User: What is the target?

Advisor: It is a hydrogenase maturation protease from Alphaproteobacteria, possibly just one domain of the protein.

User: Here are the starting sequences.

Target: MAEGRLHVGIGNPLRRDDGVGPWVAQRLNQTGLRARIWQADGAGLIDLFDTEAALVLIDATRSGAPPGTLTRFDAMATPLPRPLFHNSTHEFGLAEVVEIARRLGRLPARLEVIGIEGADFTPGKGLSTTVRETARRLVSALREAT

Starting 73-residue minibinder: MPEDEDEDEDDEDEEELRKKIKKMIKYLDKIFGEEFADFLRYLFQQPDSFSDLKAFYKILKRVIKYIKKENNQ

The two are predicted to dock like this:
């Protein structure tokens, strides 16, 4: 019964590395972990915060870090770095949505946000090699943490 | 060439949207305090496009909807 957390892969699989969140979510599902793909706007995430006790959000970043850089944030402990998620995702507002939900008292009991720095965001399917390697390691780490 | 504006209640241009956002932030300031409102004002300065501004507006609209549901407004 240790599966309380839901993994949410955020992004667009038709934009190369912007699909890394969905890619990870699909792989976690194949291992029996709870995961889903999220393609709606960030505003809808507030509804998810109300229904889940523990969430892990996985999204691509575009911050200037080397491609494949993995960052993990305990959103209950500290605010998300606004420049990282504000300027680097295809969606305006993930860090903003999380902070707004915090002020509303609407964050789940546990919320982790994981970013994987992308290299290629042009139209098309498939992750770049470096990003895919990081994503595979992340899947393994998330499986082991269960 | 007769069609004048519809009394300017189009509500679709950027200026009108910015007015709505400022009003929403002022409302949230009263509920959550100055530090959060200043954070929202900082975010309000960041959008570079009309679509980013609309995304920010949608977030605030959803937040206010939640508050109204709880506060019976």
């Amino acid at each position: 019964m240790a599966e309380g957390r839901l993994h949410v892969g955020i992004g667009n699989p038709l934009r190369r590395d912007d699909g890394v969140g969905p890619w990870v979510a699909q792989r976690l599902n194949q291992t029996g972990l709870r995961a889903r793909i999220w393609q709606a706007d960030g505003a809808g995430l507030i509804d998810l915060f109300d229904t889940e006790a523990a969430l892990v959000l996985i999204d691509a970043t575009r911050s200037g870090a080397p491609p494949g850089t993995l960052t993990r944030f305990d959103a209950m402990a500290t605010p998300l770095p606004r420049p990282l998620f504000h300027n680097s995702t295809h969606e305006f507002g993930l860090a903003e949505v999380v902070e707004i939900a915090r002020r509303l008292g609407r964050l789940p009991a546990r919320l982790e946000v994981i970013g994987i720095e992308g290299a290629d965001f042009t139209p098309g399917k498939g992750l770049s090699t470096t990003v895919r390697e990081t994503a595979r390691r992340l899947v393994s780490a998330l499986r082991e943490a269960t | 060439m007769p069609e004048d504006e519809d009394e300017d209640e189009d509500d679709e241009d950027e200026e009108e949207l910015r007015k709505k956002i400022k009003k929403m932030i002022k409302y949230l300031d009263k509920i959550f305090g100055e530090e959060f409102a200043d954070f929202l004002r900082y975010l309000f300065q960041q959008p570079d496009s009309f679509s980013d501004l609309k995304a920010f507006y949608k977030i605030l609209k959803r937040v206010i909807k939640y508050i109204k549901k709880e506060n019976n407004q």

Where does the binder sit?

Advisor: It lies against a mostly helical surface, where the target's nonpolar A43, I46, I100 and L104 and the loop residue F92 sit among charged D47, E96, E99, R103 and R106. The binder reaches it mainly through helices 3 and 4. All structures and outcomes here are model predictions, untested by experiment. Each variant is built on the best design so far, the working design, and compared with it.

User: What does A55W do in the binder's helix 4?

Advisor: It gives a predicted loss. Alanine rests against the target's F92, whereas with tryptophan the model cannot place the binder reliably. The large indole ring may not fit beside that loop.

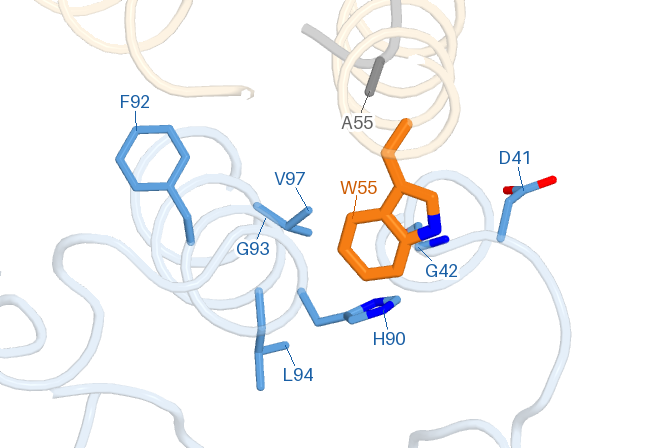
The A55W site near target residues including H90, F92 and V97, with the old side chain gray, the new one orange and the target blue. Throughout, dashed lines are the polar contacts of just the one model drawn; the text follows the consensus of the predictions, so the two can differ.

User: And L43N, in helix 3?

Advisor: The variant is less likely to bind, by the model. Leucine lies against the target's E96, and asparagine leaves the binding position uncertain. A shorter, polar side chain probably covers that surface less well.

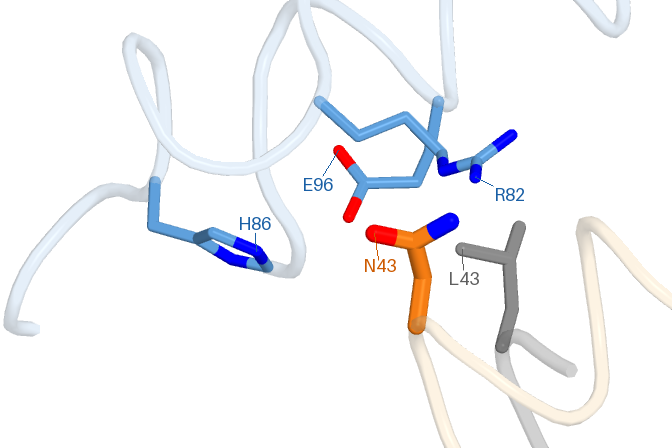
L43N with the target's R82, H86 and E96.

User: What about reversing a charge in helix 4 with E70R?

Advisor: The prediction is about the same, so E70 stays. Glutamate forms a salt bridge with the target's R106, while arginine puts a like charge next to it. The tolerance for this swap suggests that the bridge contributes little.

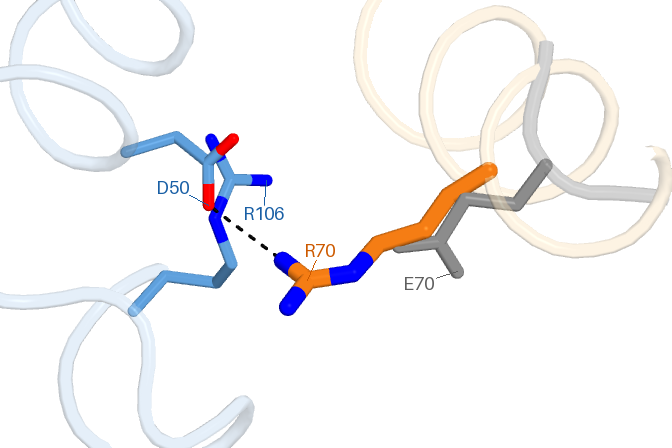
E70R near the target's D50 and R106, with the old binder overlaid on the new pose.

User: How does F39Y fare in helix 3?

Advisor: The predicted effect is neutral, and F39 is kept. Phenylalanine touches the target's E99, and tyrosine touches both E99 and R103, while a hydrogen bond from the binder's Y66 to the target's D47 disappears. There seems to be room for a hydroxyl on this ring, but no net benefit.

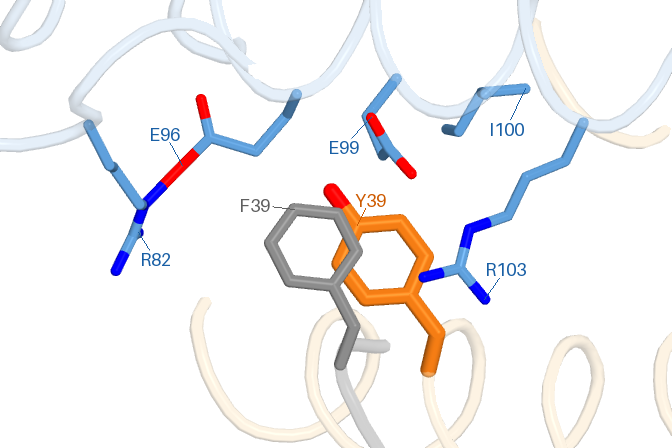
F39Y among the target's R82, E96, E99, I100 and R103.

User: What happens with L28I, in helix 2?

Advisor: It brings a predicted gain and enters the working design. Neither leucine nor isoleucine makes lasting contact with the target, so the interface does not explain the result. The different branching might alter how the binder's own helices fit together.

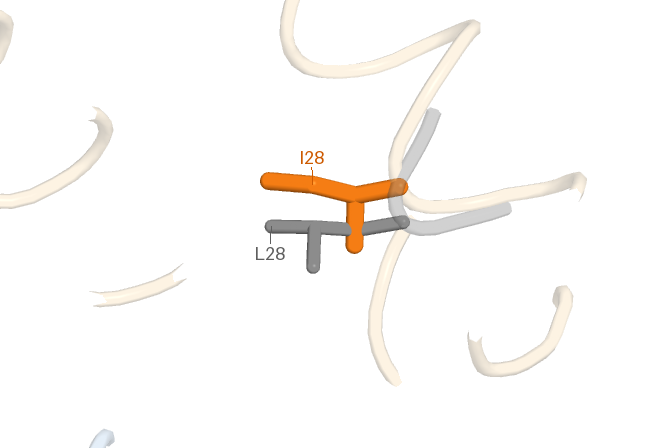
L28I with the old binder overlaid on the new pose and no target residue near enough to draw.

User: And F56L, in helix 4?

Advisor: The predicted effect is negative. Both side chains meet the target's F92. Elsewhere, the binder's I59 and R62 pick up packing against the target's I100 and D47, respectively, while its I67 leaves the target's L104. An aromatic ring may be a better partner for F92 than the smaller leucine.

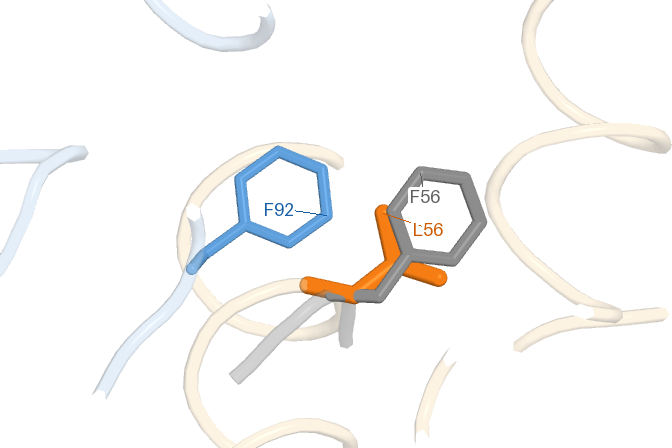
F56L beside the target's F92.

User: What does D52S do in the same helix?

Advisor: The model makes this variant more likely to bind, and S52 joins I28 in the working design. Aspartate only grazes the target's H90, E91 and F92, and serine has no persistent contact. However, the binder's S51 now rests against E91 and hydrogen-bonds to its backbone, and the binder's D48 reaches the target's H86. Removing a negative charge near E91 may let this region settle closer.

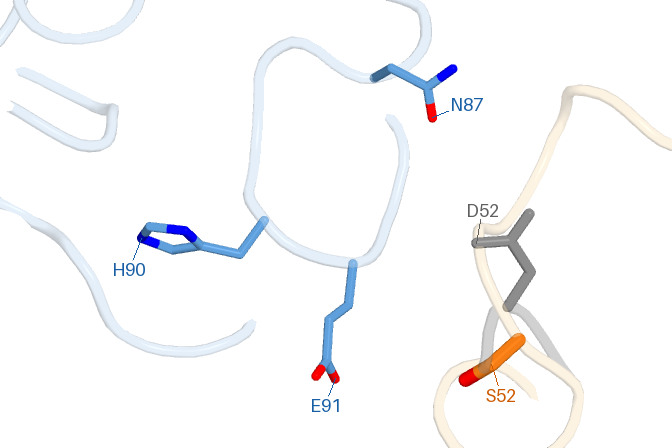
D52S near the target's N87, H90 and E91.

User: What about F39S?

Advisor: That is a large predicted loss. In the working design, the binder's F39 spans the target's E99, I100 and R103. With serine, no dependable arrangement of the complex emerges, probably because so small a side chain cannot cover the surface that the ring does.

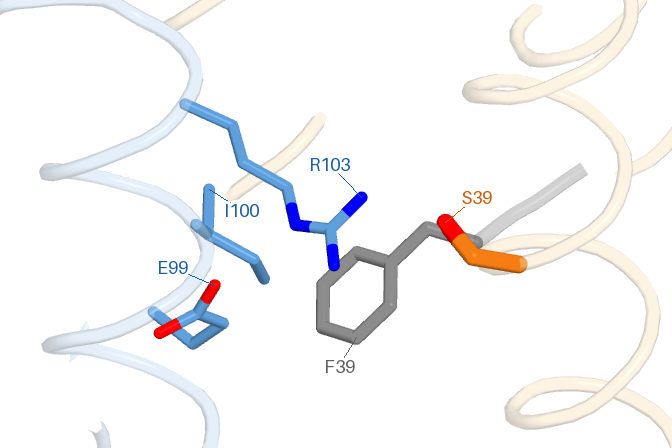
F39S by the target's E99, I100 and R103, with the variant overlaid on the earlier design's pose.

User: And L40R, next door?

Advisor: By the model, binding becomes far less likely. Leucine sits against the target's I100, and with arginine the binder's placement is uncertain. A long, charged side chain is probably costly to bury against this nonpolar residue.

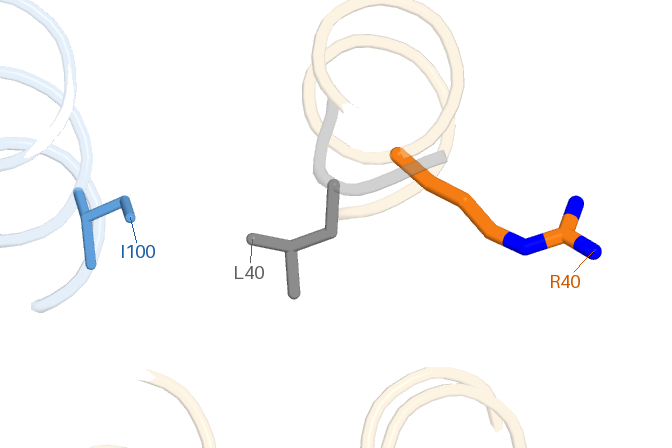
L40R by the target's I100, with the variant overlaid on the earlier design's pose.

User: How does F39E turn out?

Advisor: The predicted effect is strongly negative. Glutamate forms a salt bridge with the target's R103 but gives up the ring's packing across E99, I100 and R103. The binder's D48 and S51 also lose their contacts with the target's H86 and E91. The charge pair apparently cannot replace a broad, flat contact.

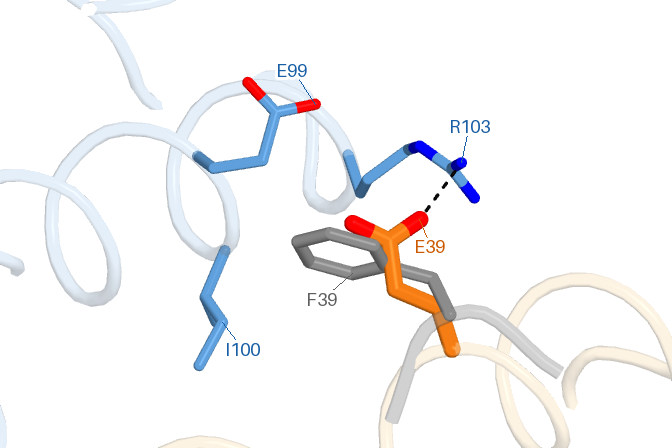
F39E with the target's E99, I100 and R103.

User: What does F36Y do, also in helix 3?

Advisor: It causes a large predicted loss. Phenylalanine touches the target's I100, R103 and L104, and tyrosine keeps R103 and L104 but misses I100. The binder's S51 also parts from the target's E91, and its I67 from L104. Unlike position 39, this spot may be too snug or too nonpolar for a hydroxyl.

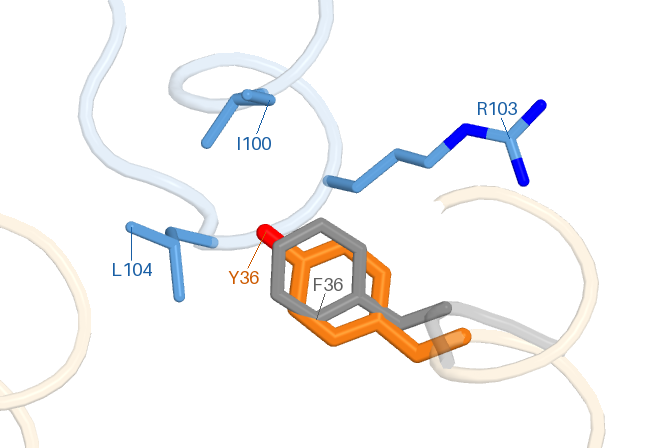
F36Y against the target's I100, R103 and L104.

User: What about R62K+Y66I, both in helix 4?

Advisor: Together they give a predicted gain, and both are carried into the working design. Lysine keeps arginine's contact with the target's A43 and its salt bridge with D47, and adds packing against D47. Isoleucine lies against the target's R106, as tyrosine does by this stage. The binder's I59 gains the target's G42, while its D48 loses H86. The smaller side chains may let the helix sit closer, but neither mutation is tried alone, so the credit belongs to the pair.

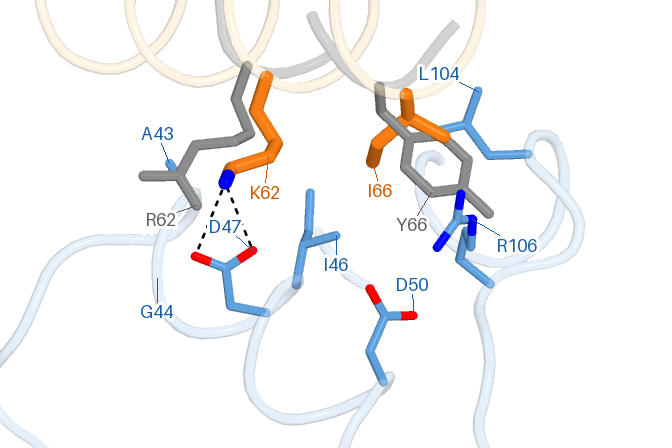
R62K+Y66I with target residues including A43, I46, D47 and R106.

User: And F36W?

Advisor: This variant is much less likely to bind, by the model. Like tyrosine, tryptophan retains the target's R103 and L104 but loses I100. The binder's L40 comes away from I100 too, and its F32 and I67 from L104. Both larger rings seem to disturb a nonpolar cluster that phenylalanine fits well.

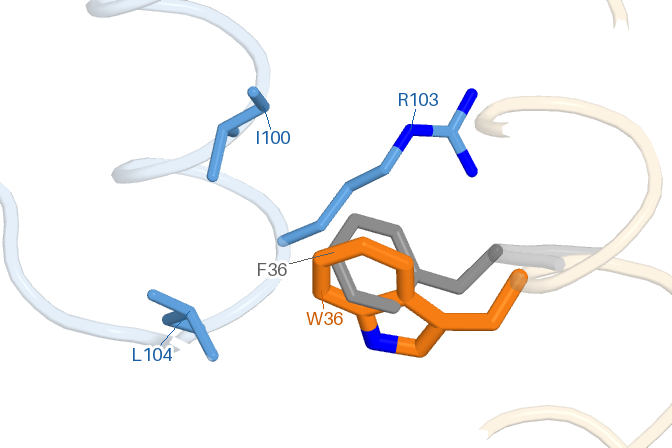
F36W against the target's I100, R103 and L104.

User: What comes of L43M?

Advisor: A predicted loss follows. Leucine now touches the target's E96 and I100, and methionine keeps both and also reaches F92, so the contacts alone do not account for the drop. Taken with asparagine, the result suggests that leucine's branched shape matters as well as its nonpolar character.

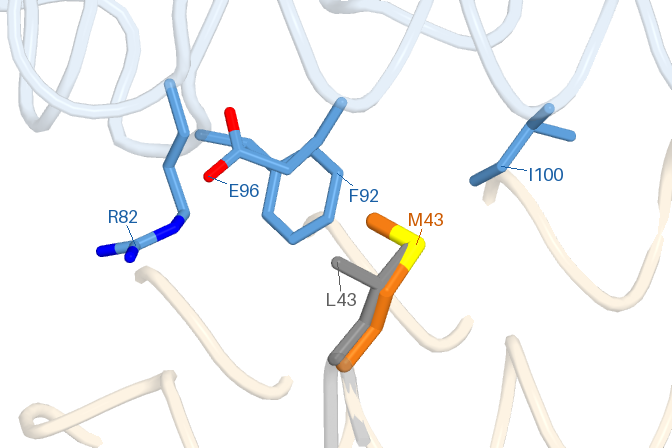
L43M among the target's R82, F92, E96 and I100.

User: How does F39K fare?

Advisor: Predicted binding falls sharply. The ring's contacts with the target's E99, I100 and R103 vanish, and lysine makes no stable contact in their place, even with acidic E99 nearby. The binder's I67 also loses the target's L104. A flexible, charged chain seems a poor substitute for an aromatic face.

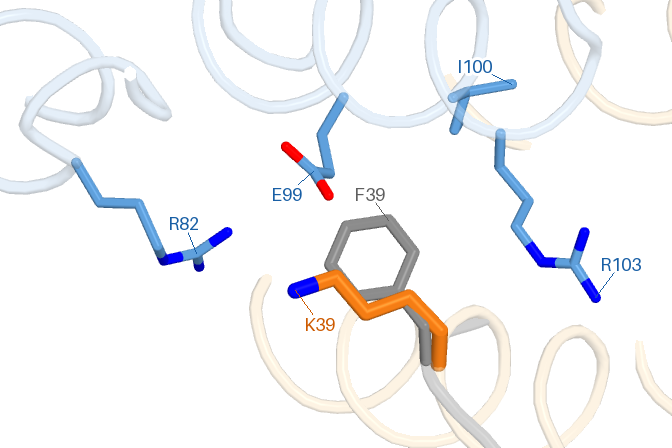
F39K near the target's R82, E99, I100 and R103.

User: What does F39E do now that the working design includes R62K+Y66I?

Advisor: The predicted effect is again negative, though less severe than before. Glutamate forms salt bridges with the target's R82 and R103, but sits near the like charge of E99 and lacks the ring's packing on E99, I100 and R103. Of the residues tried here, only tyrosine matches phenylalanine, which points to a need for an aromatic ring.

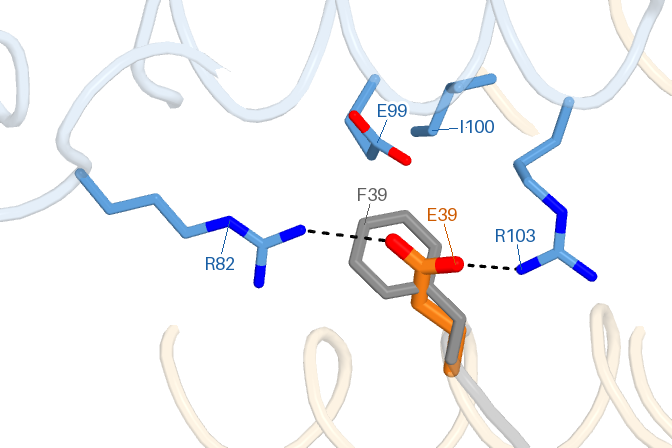
F39E among the target's R82, E99, I100 and R103.

User: And F56L on this working design?

Advisor: Once more, the model finds it less likely to bind. Leucine still touches the target's F92, as phenylalanine does, with no contact changes elsewhere to explain the result. A loss in both backgrounds supports the inference that F92 prefers a ring opposite it.

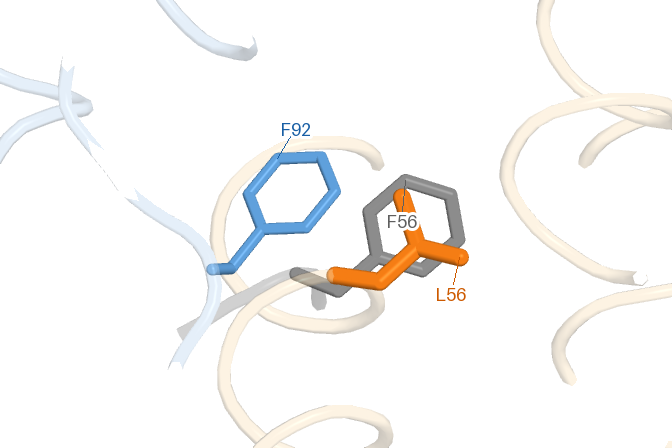
F56L next to the target's F92.

User: Which design is best overall?

Advisor: It is the one carrying L28I+D52S+R62K+Y66I. By the model, it is far more likely to bind than the starting design, and its interface is predicted with confidence.

Final sequence: MPEDEDEDEDDEDEEELRKKIKKMIKYIDKIFGEEFADFLRYLFQQPDSFSSLKAFYKILKKVIKIIKKENNQ

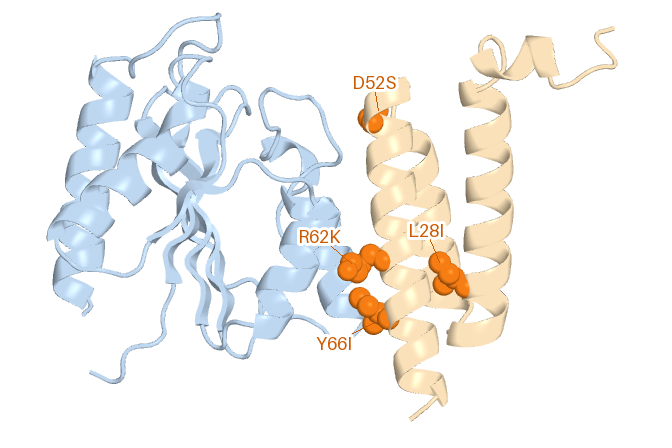
The final complex, with the target pale blue, the binder pale orange and the side chains that differ from the start as orange spheres.

User: So what does this target want from a binder?

Advisor: The predictions favor a closely fitted nonpolar face over the target's I100 and L104. On the binder, that means phenylalanine at 36, an aromatic ring at 39 and leucines at 40 and 43. F32, I59, V63 and I67 complete this face, though they are not varied. By the target's E91 and F92, the model prefers alanine to tryptophan at binder position 55, phenylalanine to leucine at 56 and serine to aspartate at 52.

Lysine at 62, bridging to the target's D47, and isoleucine at 66, against its R106, are favored as a pair. Isoleucine is preferred at 28 despite making no steady target contact, and position 70 tolerates either charge.

The predictions argue against enlarging the ring at 36, putting a small or charged residue at 39, burying a charge at 40 or swapping L43 for asparagine or methionine. Even with charged target residues all around, they favor keeping the central packing over trading it for salt bridges.